Student: What are the sequences?

Tutor: The target is a cyclophilin-like domain-containing protein from Actinomycetes: MRIQISIGGERLTATLSEGAAVRDLVAQLPVTVYMVDHGQFEKTGRLPSPLSREGQPDGADPDVGDVGYYAPGNDLVLYYGDQSYFPGIVILGRLDGDAAQRLARLDGPVRARVEARDD

The starting binder is an antibody Fv: VH: QVQLQQSGAELVRPGTSVKVSCKASGYTSTSEIIQWIKQRPGQGLEWIGVILLDISASDYNANFKGKATLTADKSSSIVYMQLSSLTSDDSAVYFCARGSPRPYSPLYYWGQGTTLTVSS VL: DVVMTQTPLSLPVSLGDQASISCSSSQSLLGSNGNNYLHWYLQKPGQSPKLLIYKASNRASGVPDRFSGSGSGTYFTLKISRVEAEDLGVYFCSQHYTYRFTFGGGTKLEIK

A model of the two together, with the target as the first chain:
Amino acid sequence: MRIQISIGGERLTATLSEGAAVRDLVAQLPVTVYMVDHGQFEKTGRLPSPLSREGQPDGADPDVGDVGYYAPGNDLVLYYGDQSYFPGIVILGRLDGDAAQRLARLDGPVRARVEARDD
Amino acid sequence: QVQLQQSGAELVRPGTSVKVSCKASGYTSTSEIIQWIKQRPGQGLEWIGVILLDISASDYNANFKGKATLTADKSSSIVYMQLSSLTSDDSAVYFCARGSPRPYSPLYYWGQGTTLTVSS
Amino acid sequence: DVVMTQTPLSLPVSLGDQASISCSSSQSLLGSNGNNYLHWYLQKPGQSPKLLIYKASNRASGVPDRFSGSGSGTYFTLKISRVEAEDLGVYFCSQHYTYRFTFGGGTKLEIK
């Protein structure tokens, strides 16, 4: 399953895995998410509705380029920096190509439009 | 008003285990992130670990892996810390603390502390 | 792990003096959002720590304006413009730049 993320004048794509969390995300698309940076690692913004954690481990250790979900905050997370394991993180998929580097260069709070992509 | 109420002081023998509690009240949500911090007498503060109350997921400082176990009872909003194989190095005041349900939050609220004395 | 180094370890003062406490980190605490993930806590004798300053320079609720925090990146300062008896205790800096936070060793503010 692929999605498009239009953010700060960039058009990024991501490839999502299988599972209940991804299905719940796709069911909400298209969405606009107001995203802010946390540290030098991620852009994060609240989703309209929570995602199921069914079949997911208690947490994850995100890598650069991961697309994640932080369950306690109900946040979509786009990782552009490396971070350690934290409980409550669900990995949904990966940003394609050089999208993480492009994401890292975007300044300040920014709106992201997320939509399903059927190629 | 948000409060963290900890269980009372413990006097225990080496080699045993102890379980201390931290009850959250003044409820705003079940999405609480509870941190545990150790302070030995006359020493600084040392982070033990974190537990997400809602999902009972936890993580630990490497120095406390195998020493501390964090658990939660979501229905009562109580978090527990079990310390095992106690030695005199475990004698300290132990705090639970919380902020917002965000990982980077400062710790706005602290429990009163639980004094643990491990006597030989 | 991010190492937090705090100086001095002990700071004897007279009431009414200005006090200054320094905290440094082994890596930058400045996020791309412009926030410094560095906090200050005060632990009065026999009490739990209380949040004093968050994100380097923001006073927590109820904290008098004689307390000010400054700094960015790897070096931070807490200042007290006129020390009062209620200000005595141990001051800790702390970072939440990573998911796992760490503390400075503490500075004891005491009457000389």

Student: Where is the site?

Tutor: It spans target residues D37 to E42, Y70 to D75 and Q83 to I89, plus R53, D58 and Y80. H: and L: mark the binder's heavy and light chains, each numbered sequentially, and unprefixed residues belong to the target. All structures and binding changes here come from a prediction model, not from measurement. Each design is built on and compared with the best so far, the reference.

Student: What does H:I55L/H:P101N/H:R102Y do?

Tutor: H:I55 in CDR-H2 rests against R53. In CDR-H3, H:P101 grazes Y70, P72 and G73, while H:R102 touches H38 and forms a salt bridge with D75, close to the like-charged R46. The design ranks higher and becomes the reference. H:L55 adds P72, and H:N101 hydrogen bonds to Y70 and the P72 backbone. H:Y102 lies against Y70, G73 and D75, hydrogen bonding to the last. Tyrosine plausibly satisfies D75 without repelling R46, though the substitutions share the credit.

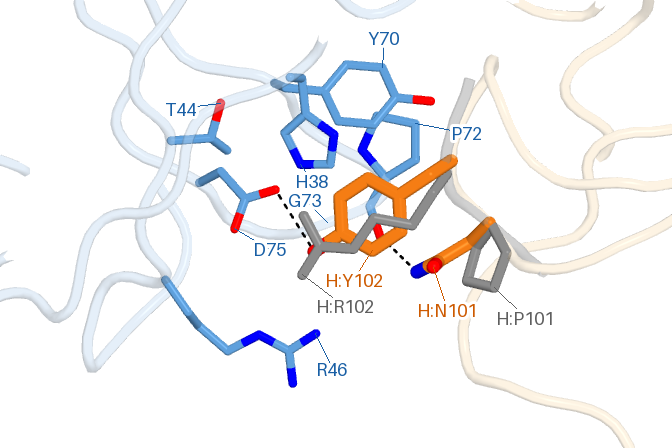
H:R102Y and H:P101N near R46, Y70, P72 and D75, with old side chains gray, new ones orange and target residues blue. Here and below, any dashes link polar atoms that lie close in one sampled model; only those that persist from model to model count as bonds in the text.

Student: And H:Y102G alone?

Tutor: This removes the ring lying against Y70, G73 and D75. Predicted affinity falls sharply, and the model cannot place the binder reliably. Losing both packing and the D75 hydrogen bond is the likely cause, perhaps with added loop flexibility.

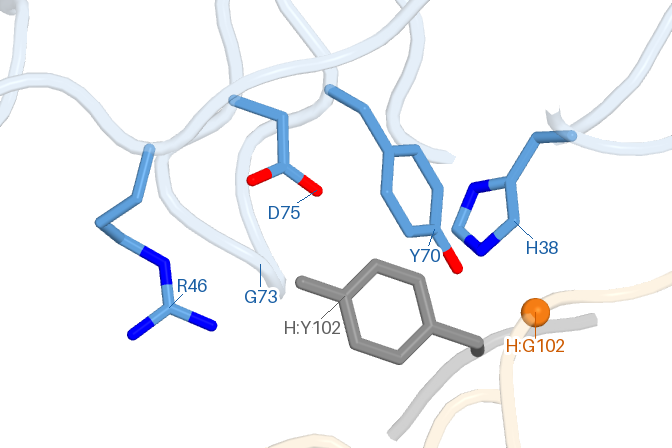
H:Y102G beside Y70, G73 and D75.

Student: What about H:L52F/H:S56A/L:G31S?

Tutor: H:L52 nestles against P72, F86 and P87, H:S56 has no consistent contact, and L:G31 brushes G39 and Q40. The design ranks far lower, with no trustworthy pose. Phenylalanine may crowd the leucine's niche, but this combination cannot isolate that.

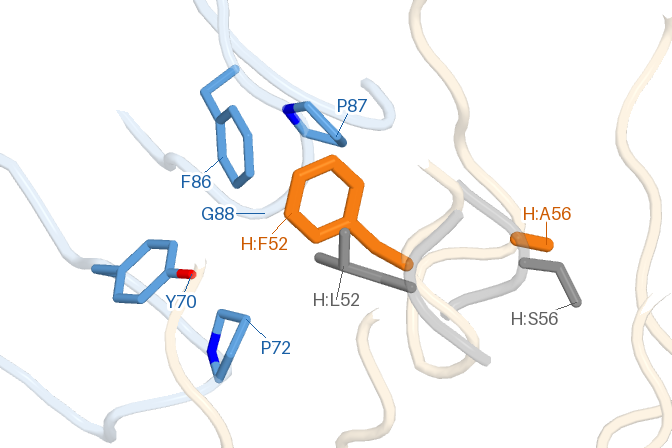
H:L52F/H:S56A overlaid on the reference pose near P72, F86 and P87.

Student: How does H:S58F/L:G31D/L:Y99R fare?

Tutor: H:S58 skims Y85 and P87, and L:G31 skims G39 and Q40. L:Y99 in CDR-L3 covers Q83 through F86. This one underperforms in silico, and its placement is uncertain. Giving up the tyrosine's broad aromatic contact is one possible reason.

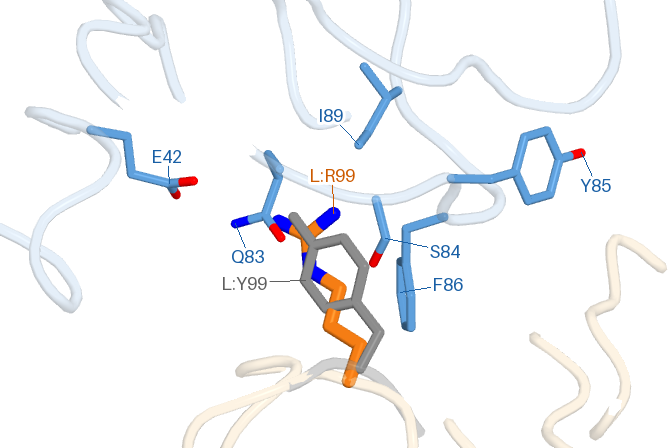
L:Y99R among E42, Q83, Y85 and F86.

Student: What happens with H:L55Y/H:S58L/L:Y37Q?

Tutor: H:L55 meets R53 and P72, H:S58 lightly touches Y85 and P87, and L:Y37 just reaches D37, H38 and G39. Predicted affinity falls steeply. No dependable pose emerges, so the contacts cannot separate extra bulk in CDR-H2 from the lost ring in CDR-L1.

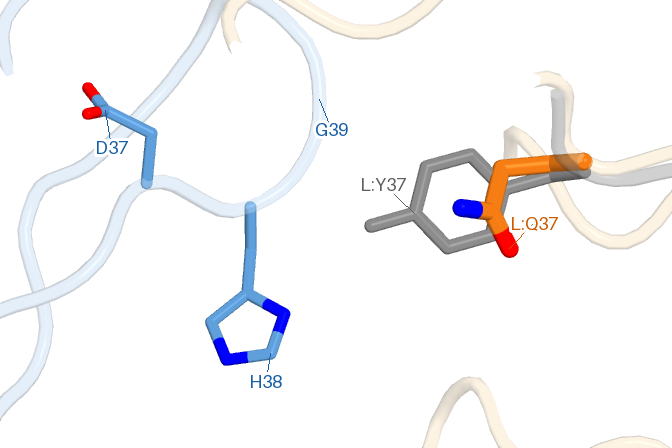
L:Y37Q overlaid on the reference pose beside D37, H38 and G39.

Student: And H:S56R/H:D59Y/H:P103M?

Tutor: H:S56 has no regular partner, H:D59 leans on Y85 and P87, and H:P103 sits against Y70 and F86. The design ranks much lower and has no convincing placement. All the replacements are larger, and losing proline may also loosen CDR-H3.

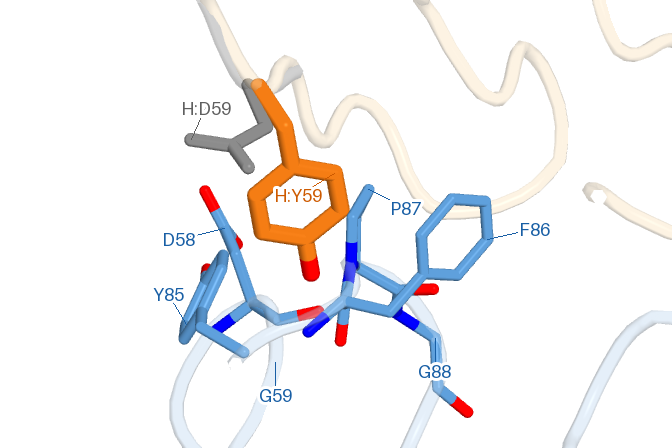
H:D59Y overlaid on the reference pose near Y85 and P87.

Student: What does L:Y37F do?

Tutor: It removes the hydroxyl from a ring at the edge of D37, H38 and G39. The ranking is essentially unchanged, so the reference stays. L:F37 settles against G39, while L:N33 loses its packing against D37. The hydroxyl appears dispensable here.

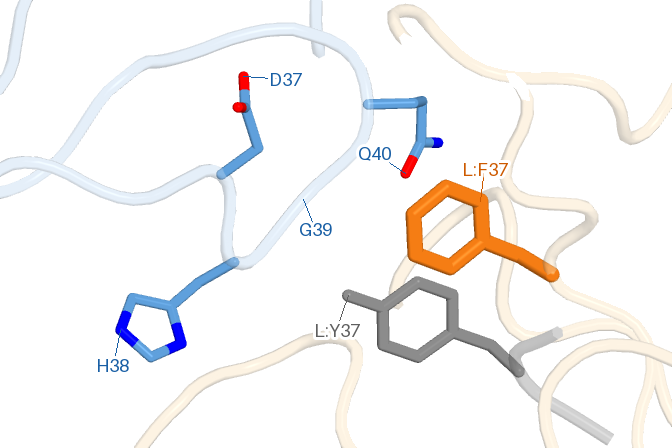
L:Y37F beside D37, H38 and G39.

Student: What about H:L52G/H:S56L/H:Y102S?

Tutor: H:L52 contacts P72, F86 and P87, H:S56 nothing consistently, and H:Y102 the patch of Y70, G73 and D75. It underperforms badly in silico, without a reliable pose. Stripping large side chains probably leaves gaps, and serine's hydroxyl is unlikely to reach as far as tyrosine's.

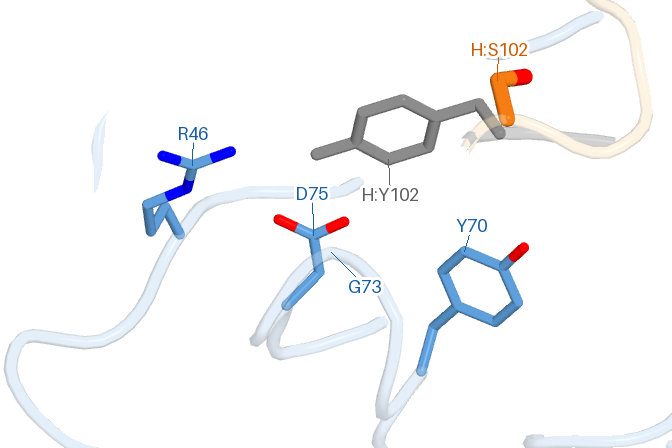
H:Y102S overlaid on the reference pose near Y70, G73 and D75.

Student: How about H:P103E alone?

Tutor: The proline lies against the rings of Y70 and F86. Predicted affinity falls a long way, and the binder's position becomes uncertain. Glutamate probably brings an unpaired charge to an aromatic surface, while giving up proline's backbone restraint.

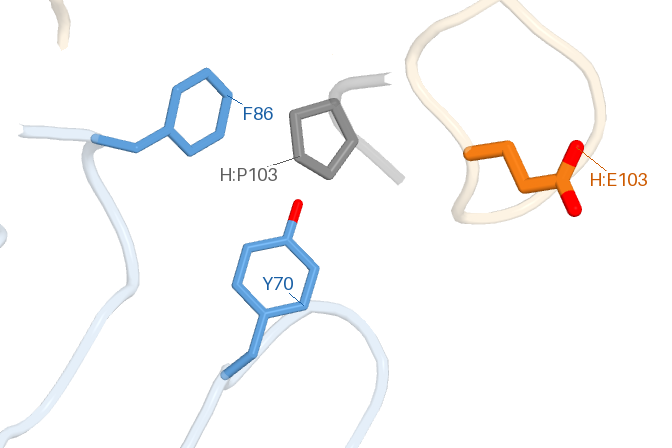
H:P103E overlaid on the reference pose beside Y70 and F86.

Student: And H:P103Q/H:Y104R/L:Y99G?

Tutor: H:P103 touches Y70 and F86, H:Y104 contacts H38 and hydrogen bonds to Q83, and L:Y99 spans Q83 to F86. This design ranks far lower, with no credible pose. Each substitution removes a ring from the interface, so lost packing is a reasonable guess.

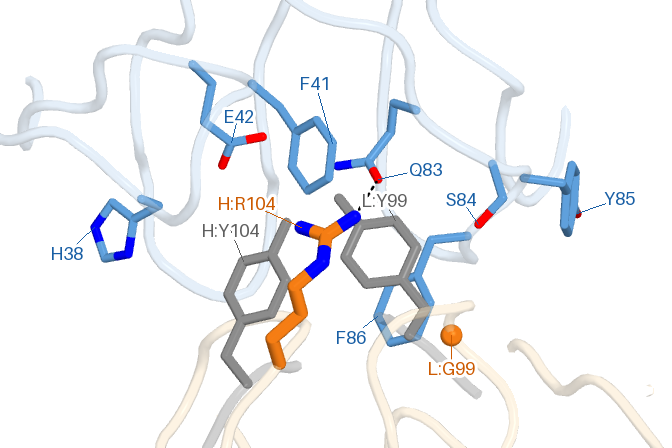
H:Y104R/L:Y99G near H38, Q83 and F86.

Student: What comes of H:I33L/H:S100T/H:N101P?

Tutor: H:I33 in CDR-H1 grazes Y70, H:S100 has no stable contact, and H:N101 hydrogen bonds to Y70 and P72. Predicted affinity holds about level, and the reference stays. H:L33 reaches F86, H:T100 remains unengaged, and the restored proline keeps the backbone bond to Y70 but not the bond to P72. Elsewhere, H:L52 loses F86, H:D59 loses P87 and L:Y99 loses Q83. Gains and losses may cancel, and asparagine at H:101 seems inessential.

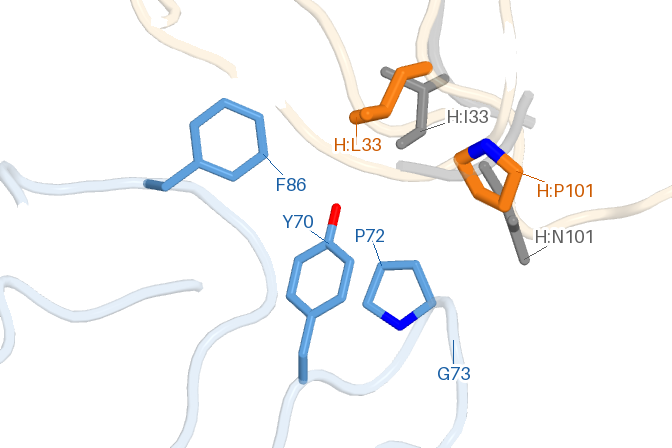
H:N101P/H:I33L near Y70, P72 and F86.

Student: What about H:S58R?

Tutor: The serine only brushes Y85 and P87. The design ranks about the same and is not kept. Arginine makes just glancing contact with these and D58, while H:V50 gains P87. This position seems peripheral enough to accommodate a long side chain.

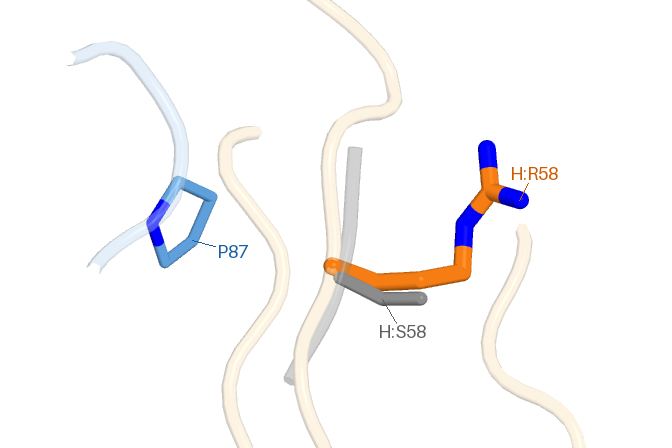
H:S58R beside P87.

Student: And H:Y102E/L:N33S/L:Y99R?

Tutor: H:Y102 engages Y70, G73 and D75, L:N33 touches D37 and hydrogen bonds to its backbone, and L:Y99 covers Q83 to F86. Predicted affinity falls heavily, and the pose is unresolved. Glutamate could repel D75, although the other substitutions may contribute. Glycine, serine and glutamate at H:102 all lack the ring, and all appear in much weaker predictions.

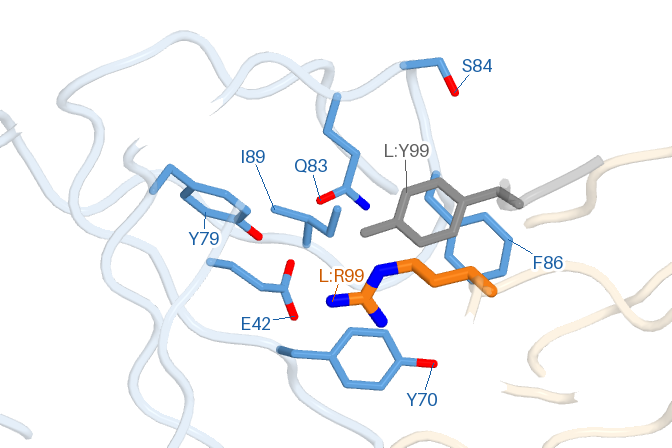
L:Y99R near E42, Q83, S84 and F86.

Student: What does H:L52F do by itself?

Tutor: Leucine fits against P72, F86 and P87. The design ranks far lower, again with no trustworthy placement, so this substitution suffices for a large drop. Together with the design containing glycine here, it suggests a niche sized for a medium aliphatic side chain.

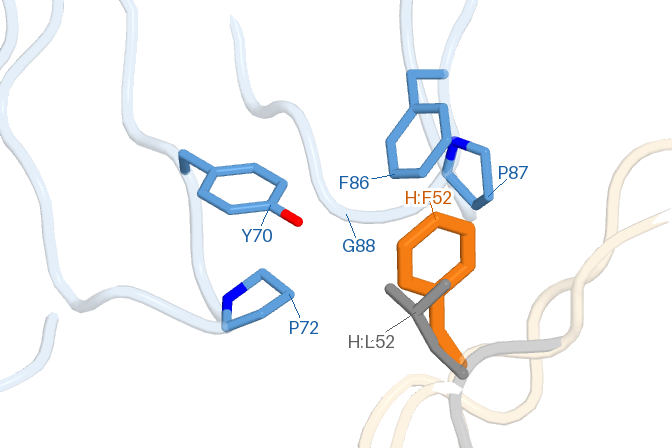
H:L52F overlaid on the reference pose among P72, F86 and P87.

Student: How does L:Y97F fare?

Tutor: This CDR-L3 tyrosine lies against G39, Q40 and F41 and hydrogen bonds to the Q40 backbone. Predicted affinity rises sharply, making this the reference. Phenylalanine keeps the packing without that bond, while H:D59 loses P87 and H:Y104 loses its bond to Q83. The contacts do not explain the gain. Perhaps burying the hydroxyl costs more than its hydrogen bond repays.

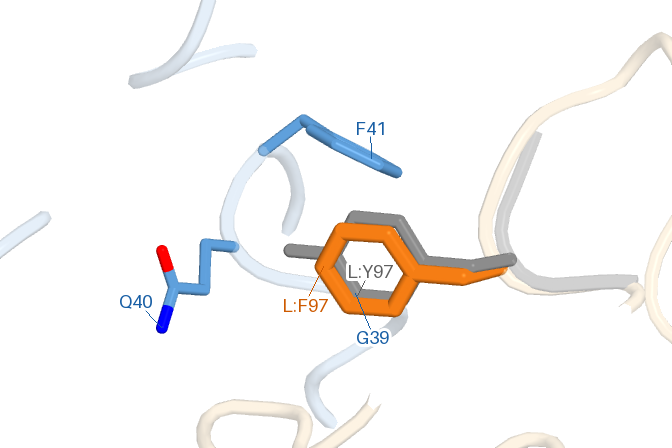
L:Y97F against G39, Q40 and F41.

Student: What about H:S58A/L:F97L/L:Y99R?

Tutor: H:S58 skims Y85 and P87, L:F97 covers G39 to F41, and L:Y99 covers Q83 to F86. The design underperforms in silico. H:A58 stays marginal, and L:L97 keeps only F41 of the old partners, adding a backbone bond to H38. L:R99 forms a salt bridge with E42, bonds to the S84 backbone and touches Q83 and F86.

H:D59 regains P87 and H:Y104 regains Q83, but H:Y102 trades its Y70 and G73 packing and its D75 bond for a bond to H38. The new polar contacts apparently fail to make up for lost aromatic packing.

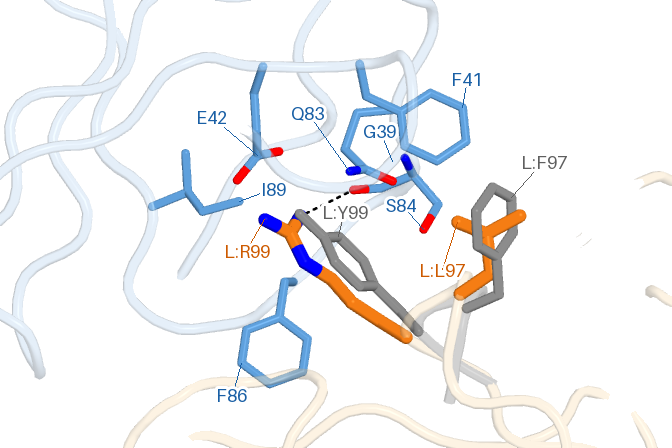
L:Y99R/L:F97L near F41, E42, Q83 and F86.

Student: And H:I33L/L:S32N/L:N35E?

Tutor: H:I33 grazes Y70. In CDR-L1, L:S32 touches D37 and hydrogen bonds to the G39 backbone, while L:N35 has no lasting contact. The design outperforms the reference in silico and replaces it. H:L33 reaches F86, and L:E35 remains unengaged. L:N32 keeps D37 and the backbone-to-backbone bond with G39, drops serine's side-chain bond there, and gains Q40 and a hydrogen bond to Y80. Asparagine's longer reach may help, especially as H:I33L also appears in a neutral design, but no substitution is isolated.

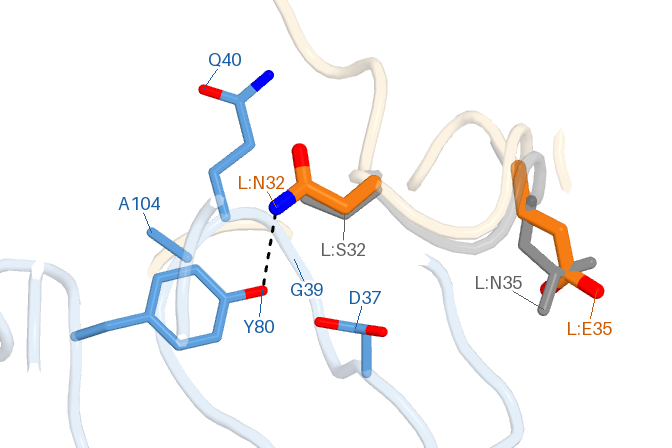
L:S32N/L:N35E near D37, G39, Q40 and Y80.

Student: Which design is best overall?

Tutor: That one, carrying H:I33L/H:I55L/H:P101N/H:R102Y/L:S32N/L:N35E/L:Y97F. It ranks far higher than the start, with a confidently predicted interface. Its sequence is: VH: QVQLQQSGAELVRPGTSVKVSCKASGYTSTSELIQWIKQRPGQGLEWIGVILLDLSASDYNANFKGKATLTADKSSSIVYMQLSSLTSDDSAVYFCARGSNYPYSPLYYWGQGTTLTVSS VL: DVVMTQTPLSLPVSLGDQASISCSSSQSLLGNNGENYLHWYLQKPGQSPKLLIYKASNRASGVPDRFSGSGSGTYFTLKISRVEAEDLGVYFCSQHFTYRFTFGGGTKLEIK

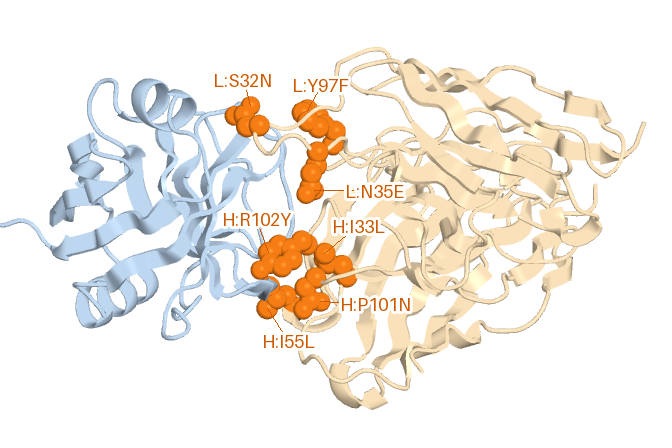
The final complex, with the target pale blue, the binder pale orange and side chains that differ from the start as orange spheres.

Student: What does this target want from a binder?

Tutor: The predictions favor closely fitted rings and aliphatic side chains around Y70, P72, F86 and P87. Single substitutions support tyrosine at H:102, reaching D75, proline at H:103 against Y70 and F86, and leucine at H:52 against P72 and P87. They also support phenylalanine over tyrosine at L:97, facing G39 to F41.

On evidence from combinations only, the predictions favor tyrosines at L:99 along Q83 to F86 and at H:104 beside H38, leucine at H:33 against F86, and asparagine at L:32 bonding to G39 and Y80. H:58 tolerates arginine, and L:37 can spare its hydroxyl.

They disfavor shrinking H:102, enlarging H:52 to phenylalanine, putting an acid at H:103 and, less certainly, trading the CDR-L3 rings for new polar contacts.